User: What is the target, and where does the binder sit on it?

Reply: The target is a putative transposase from the TACK group of archaea, possibly just one domain of it. The site is a helical stretch with neighbouring loops, mixing hydrophobic, aromatic and charged side chains.

User: Here are the starting sequences.

Target: MRRKDMEREYNNLAIDVGKRKCRAAVKDSDGNILDEFFFANDLDGRTRLVEAAHKYYPCRAVLESTGNMWIKVHDALEESGIDTKVAHPYKTRIIAEARIKSDKLDARILADLLRADLIYGSYVPPKEFREKRGRL

Starting binder, a 65-residue minibinder: MTPEEIDRMSQAEKTEAAGRLLRIADNGDPDAEEAERLLVQVARRSSVSPSTLLQNADRWLERNQ

The predicted pose of the binder on its target:
Amino acid sequence: MRRKDMEREYNNLAIDVGKRKCRAAVKDSDGNILDEFFFANDLDGRTRLVEAAHKYYPCRAVLESTGNMWIKVHDALEESGIDTKVAHPYKTRIIAEARIKSDKLDARILADLLRADLIYGSYVPPKEFREKRGRL
Amino acid sequence: MTPEEIDRMSQAEKTEAAGRLLRIADNGDPDAEEAERLLVQVARRSSVSPSTLLQNADRWLERNQ
């Protein structure tokens, strides 16, 4: 008999964060693509992202970014109650290449890694220490 | 480093090799891209998962800094 529906299954939202444009992919726990879209990394785009995350609730998220462009996207999801991870920029890619032989780490691959619990997480500091200005 | 050289290593030796490669990759060394490629090869040929290898290599690197 299959394991029962009482176990929590999450839809898996992955975001490839760019400076101006982000790409999102949503996969169910079996790896089927439920949605894919672009959004701008501004207030309106992040609002659309949060709406999509809740459309596919229960949902967890992962994002990957260079530099600090991930912070506002992460914070929007976290503030809306979505469990959100930040993927380590190259350690997650090493895992992806070693396990699934993918040489690219796009939103679809990130979603697969998330649903398989293979994301190598980066440290996310407490909120009050994010987005510091004027420092170094 | 060749696949054959990796296959001759014990798992402990693979962990040390991965730690040294992580140092190169973390430091932005000119060889960082090659170090990342070699990390993939070591992970593929390890008796532990890639995640476990990277965790163990991080610990090795911390102890040997």

How are mutations judged?

Reply: Each round is compared with the template, the best design so far. Structures and outcomes alike are computed, with nothing measured in an experiment.

User: Round 1 is D26I in the binder. What happens?

Reply: D26, in helix 2, hydrogen-bonds to the target's Y90. With isoleucine there, predicted affinity decreases, and the binder has no reliable placement. Isoleucine cannot accept a hydrogen bond from the tyrosine hydroxyl, which probably explains the loss.

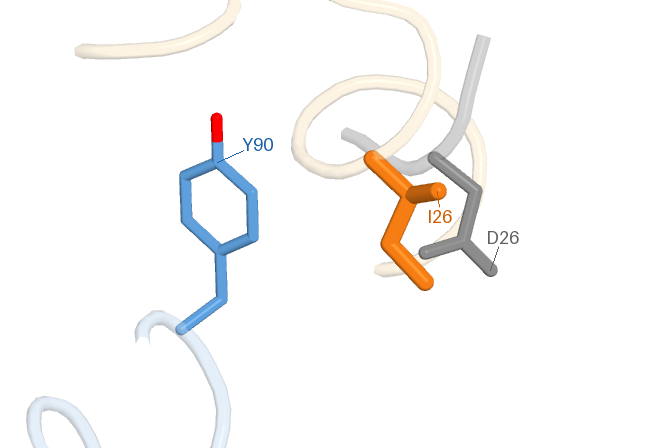
D26I is shown near target Y90, with the old side chain gray, the new one orange and target residues blue. Dashes in these pictures mark polar contacts in a single prediction; the text follows the consensus of the predictions, so the two can differ.

User: What about L22K with R44Y in round 2?

Reply: L22, in helix 2, rests against target Y90. R44, in helix 3, hydrogen-bonds to the backbone of target E97 and touches A98. Predicted binding is sharply reduced, and the pose becomes uncertain. Lysine puts charge into a hydrophobic contact, while tyrosine lacks arginine's flexible reach, so either could be responsible.

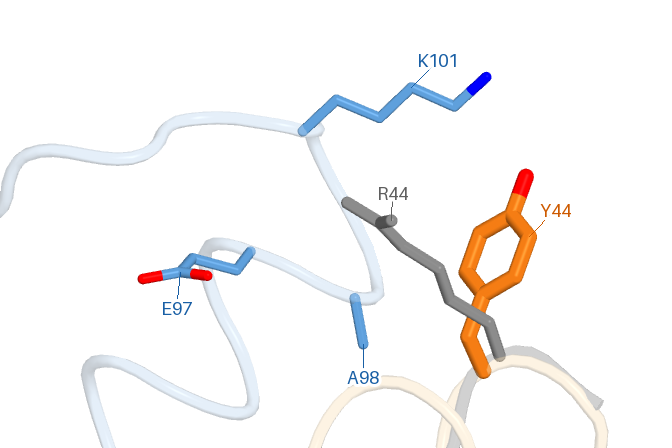
R44Y is laid onto the earlier pose beside target E97, A98 and K101.

User: Round 3 combines R44K and P50R.

Reply: R44 holds the target's E97 backbone, and P50, in helix 4, nestles against target I95, A98 and R99. The pair is expected to reduce affinity. No dependable pose emerges. Lysine keeps the charge but may miss the hydrogen bond, and arginine at 50 could be repelled by R99.

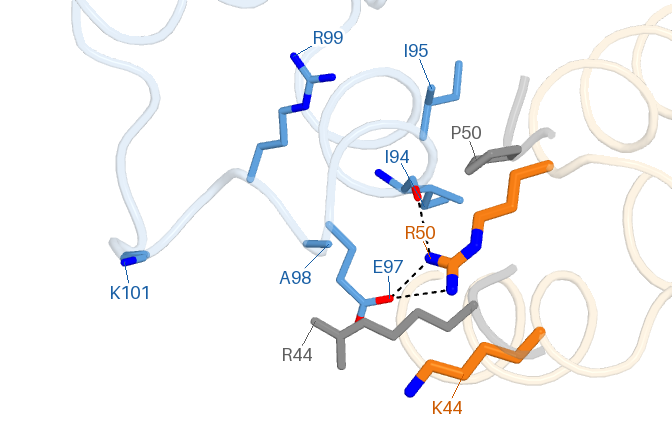
P50R and R44K appear with target I95, E97, A98 and R99.

User: And R44I alone, in round 4?

Reply: This replaces the arginine that meets target E97 and A98. Predicted affinity decreases, with the binder's position left unsettled. An isoleucine side chain cannot donate a hydrogen bond, so the link to the E97 backbone seems to matter.

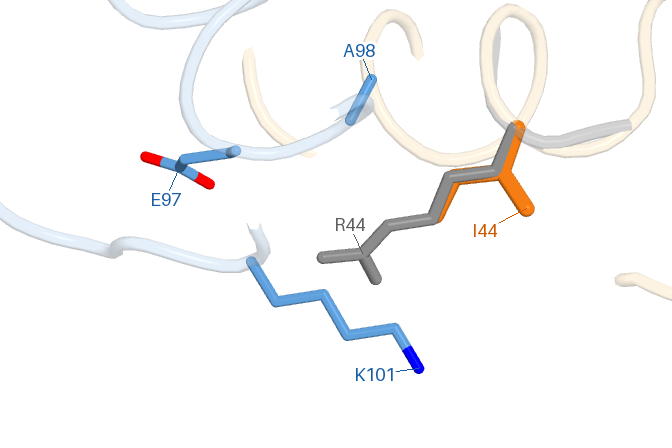
R44I is overlaid on the earlier pose near target E97, A98 and K101.

User: Round 5 tries P50W.

Reply: The compact proline fits against the target's I95, A98 and R99. Tryptophan is expected to reduce affinity greatly. The complex is no longer modelled with confidence, plausibly because the large double ring has too little room there.

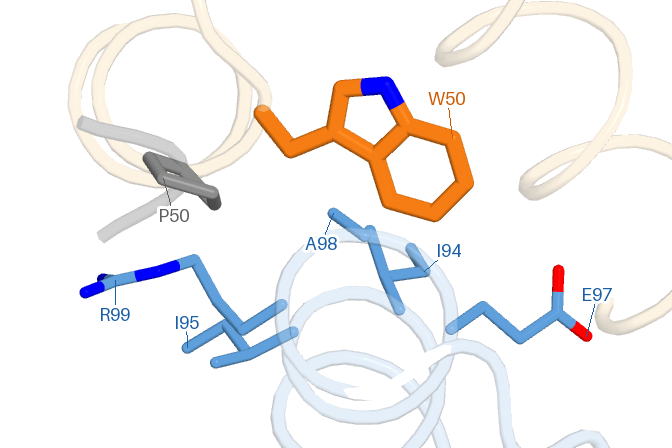
P50W is drawn with target I95, A98 and R99.

User: How do D26L and Q55M fare in round 6?

Reply: D26 hydrogen-bonds to target Y90, and Q55, in helix 4, leans on target Y120. Predicted binding is reduced, and there is no trustworthy pose. Leucine, like isoleucine earlier, cannot make the bond to Y90. That could suffice, leaving the effect of Q55M unknown.

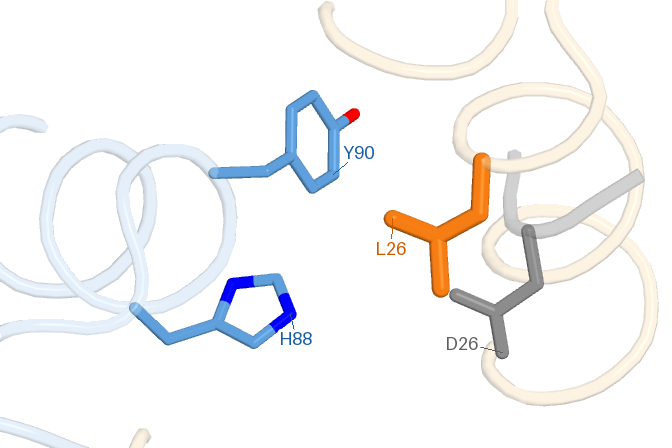
D26L sits beside target H88 and Y90.

User: Round 7 is R44F.

Reply: An aromatic ring takes the place of the arginine contacting target E97 and A98. Predicted affinity decreases, and the placement is doubtful. Added hydrophobic surface apparently does not compensate for the backbone hydrogen bond.

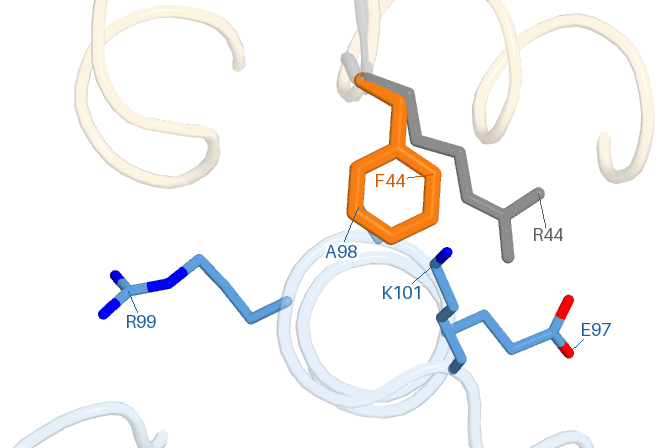
R44F is superimposed on the earlier pose with target E97, A98, R99 and K101.

User: What do E36G and R44M do in round 8?

Reply: E36, in helix 3, forms a salt bridge with target R93 and lies against Y90, while R44 bonds to the E97 backbone. Together the mutations are expected to reduce affinity substantially. The pose is unreliable. Neither new residue can make those polar links, and glycine may also loosen the helix.

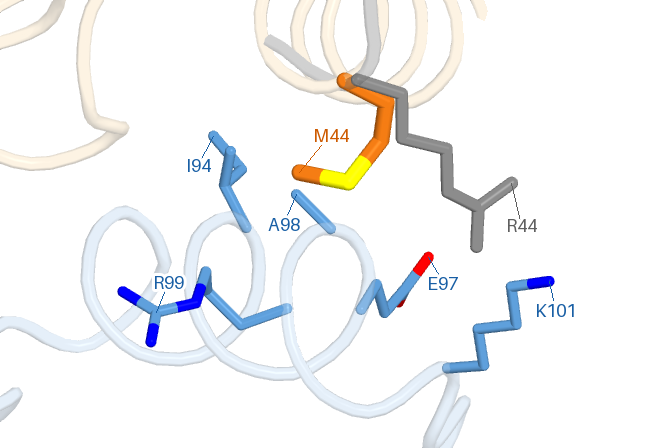
R44M is placed on the earlier pose near target I94, E97 and A98.

User: Round 9 changes D58 to tyrosine, D58Y.

Reply: From helix 4, D58 makes a salt bridge with target K91 and a hydrogen bond with Y120. Predicted binding is reduced, with no clear docking position. The likely cause is replacing a small carboxylate that serves both partners with a bulky, neutral ring.

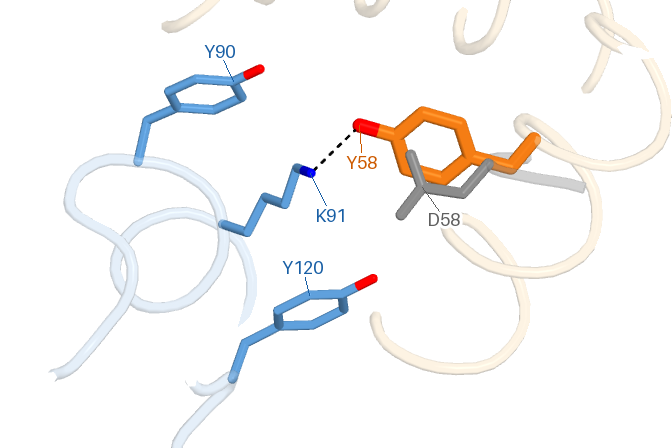
D58Y is shown with target Y90, K91 and Y120.

User: Round 10 pairs R44F with S51D.

Reply: R44 contacts target E97 and A98, whereas S51, in helix 4, only grazes target I95 and Y120. Predicted affinity decreases steeply, and the pose is again uncertain. The drop exceeds that for R44F alone, suggesting that aspartate adds a penalty, perhaps by putting charge against nonpolar surface.

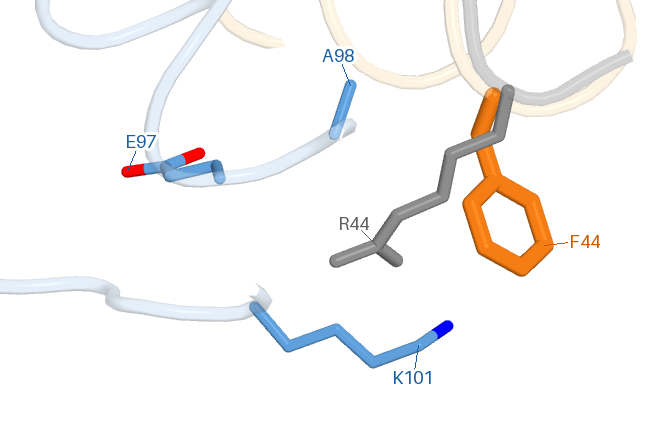
R44F appears next to target E97, A98 and K101.

User: What about A25I and L39I in round 11?

Reply: A25, in helix 2, touches target Y90, and L39, in helix 3, packs against target I94. Predicted affinity increases, and this design becomes the template. Both isoleucines keep those partners. Binder E36 shifts its packing from Y90 to I94, and binder V40 now reaches A98. A snugger hydrophobic fit is plausible, though neither mutation can be credited alone.

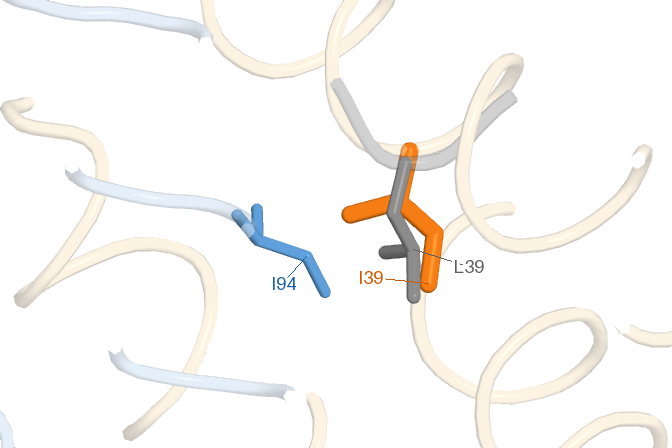
L39I is drawn against target I94.

User: Round 12 brings P50Y and L54D.

Reply: P50 meets target I95, A98 and R99. L54, also in helix 4, sits among target K91, I94, I95 and Y120. Predicted binding is greatly reduced, and no convincing pose remains. Tyrosine may crowd position 50, as tryptophan seems to, and aspartate would bury a charge in a hydrophobic patch.

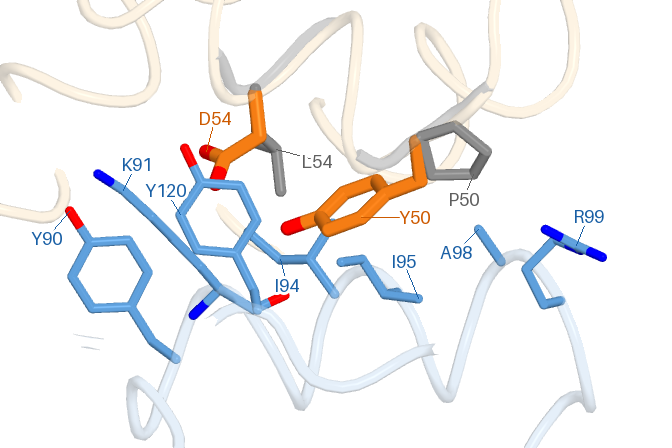
L54D and P50Y are laid onto the earlier pose with target K91, I94, I95, A98 and Y120.

User: And I25D with R44V in round 13?

Reply: I25 lies on target Y90, and R44 engages E97 and A98. This combination is expected to reduce affinity. D25 makes no lasting target contact, and V44 still touches A98 but loses the hydrogen bond. The binder's E36 also loses I94, and its V40 loses A98. Both mutations remove contacts, so both may contribute.

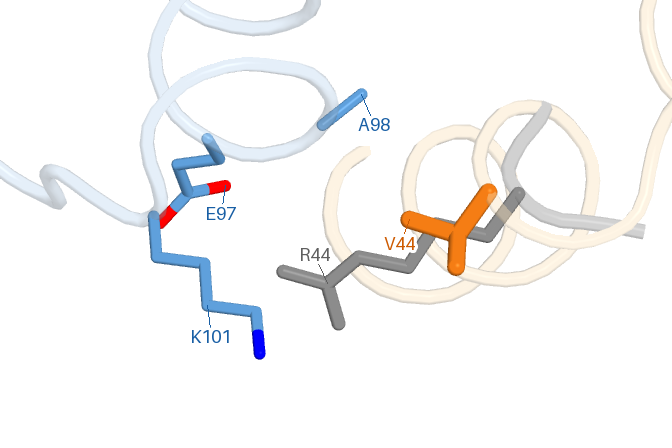
R44V is shown near target E97, A98 and K101.

User: Round 14 is S51M.

Reply: The short serine just brushes target I95 and Y120. With methionine, predicted binding is improved, and the mutation joins the template. M51 packs against I95, L118 and Y120. Its longer, nonpolar side chain appears to fill a hydrophobic space that serine leaves open.

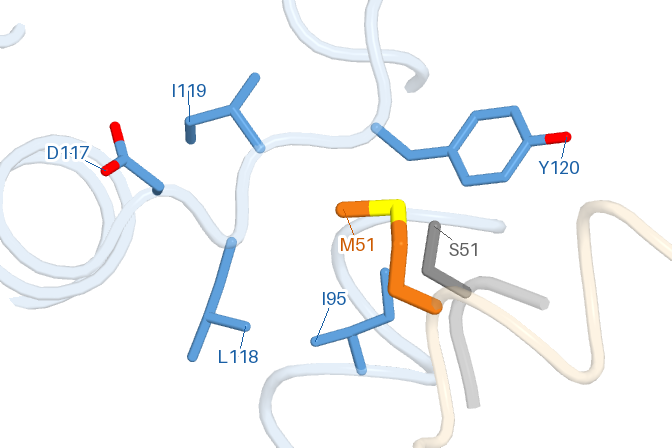
S51M is drawn among target I95, L118 and Y120.

User: Round 15 combines D26E and A43G.

Reply: D26 hydrogen-bonds to target Y90, and A43, in helix 3, lightly touches target A98. Predicted affinity decreases. E26 preserves the hydrogen bond, while G43 has no consistent contact. Glycine might weaken the helix, but the small contact change does not clearly explain the result.

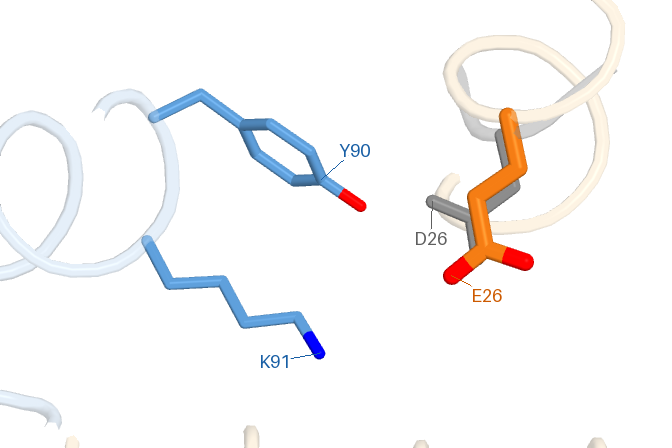
D26E appears with target Y90 and K91.

User: What happens with E36D and L54A in round 16?

Reply: E36 pairs with target R93 and touches I94, while L54 packs against K91, I94, I95 and Y120. The mutations are expected to reduce affinity markedly, and the binder cannot be placed reliably. Both shorten a side chain: aspartate may fall short of R93, and alanine probably leaves a cavity.

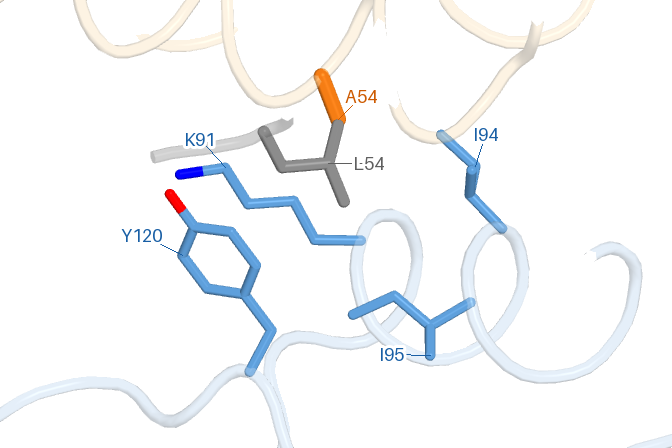
L54A is shown with target K91, I94, I95 and Y120.

User: Round 17 tries V40A and L54R.

Reply: V40, in helix 3, contacts target I94, E97 and A98, and L54 occupies the patch between K91, I94, I95 and Y120. Predicted binding is strongly reduced, with an unresolved pose. Alanine offers less packing surface, and arginine brings positive charge near K91. Every replacement of L54 so far accompanies a large loss, though always alongside another mutation.

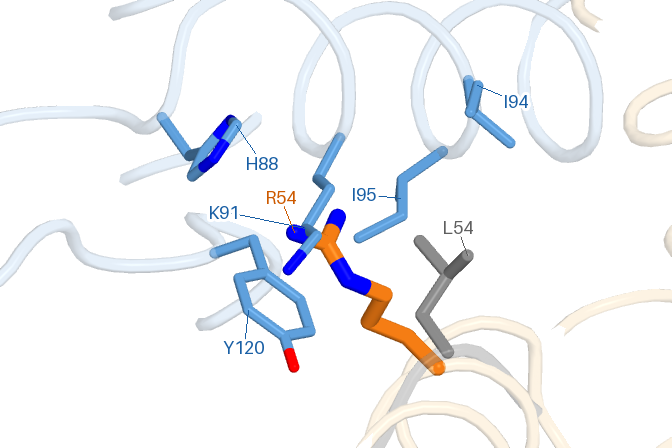
L54R is overlaid on the earlier pose with target K91, I94, I95 and Y120.

User: How about S49G and D58R in round 18?

Reply: S49, in the loop before helix 4, skims target R99. D58 links to target K91 and Y120. Predicted affinity decreases by a wide margin, and the pose is not dependable. Reversing the charge opposite K91 probably turns attraction into repulsion, although a more flexible loop could contribute.

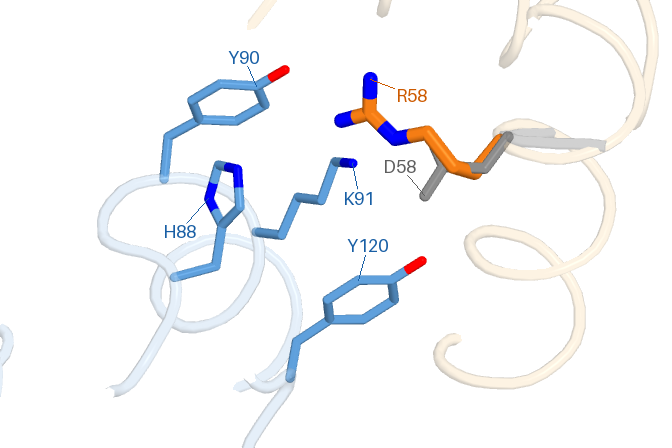
D58R is superimposed on the earlier pose near target Y90, K91 and Y120.

User: Round 19 pairs D26E with M51L.

Reply: D26 hydrogen-bonds to target Y90, and M51 lies against target I95, L118 and Y120. The pair is expected to enhance affinity greatly and becomes the template. E26 keeps the hydrogen bond and adds a salt bridge to K91, while binder L22 loses a contact with that lysine. L51 retains methionine's partners. Glutamate's reach and leucine's lower flexibility may both help, but D26E also features in round 15's decline, where that bridge is absent, so the credit cannot be assigned.

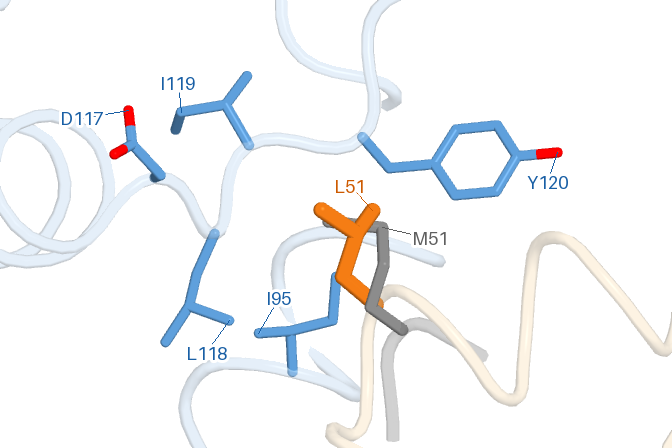
M51L is drawn among target I95, L118 and Y120.

User: Which design is best overall?

Reply: The round 19 design, which differs from the start by A25I, D26E, L39I and S51L. Its predicted binding is greatly improved over the starting binder's, and its interface is modelled with confidence.

Final binder: MTPEEIDRMSQAEKTEAAGRLLRIIENGDPDAEEAERLIVQVARRSSVSPLTLLQNADRWLERNQ

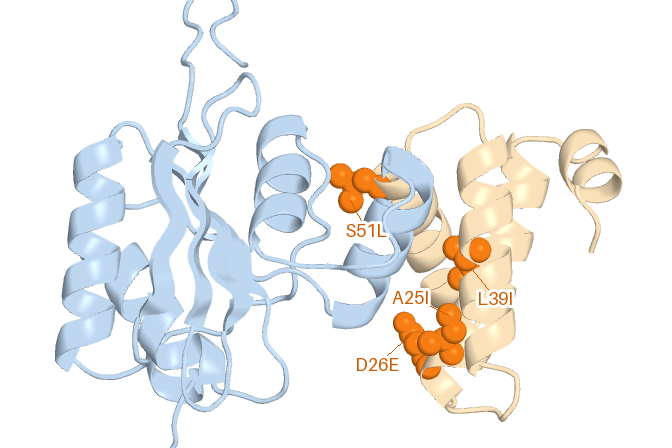
The final complex shows the target in pale blue and the binder in pale orange, with side chains that differ from the start as orange spheres.

User: So what does this target want from a binder?

Reply: The predictions favor a close hydrophobic fit bordered by specific polar links. Binder L22 and I25 cover target Y90, while I39 and V40 cover I94. Position 50 suits compact proline against I95 and A98. Position 51 suits leucine or methionine against I95, L118 and Y120, with L54 packing alongside and Q55 resting on Y120.

Around that core, the predictions favor acidic binder residues: E26 for target Y90 and K91, E36 for R93, and D58 for K91 and Y120. Arginine at 44 supplies the hydrogen bond to the E97 backbone, and no design replacing it improves on its template.

They disfavor bulk at 50, hydrophobic replacements at 26 or 44, and loss of the acid at 58. Charge at 22, 25, 51 or 54, shorter side chains at 36, 40 or 54, and glycine within helix 3 also look unfavorable, though that evidence comes from paired mutations.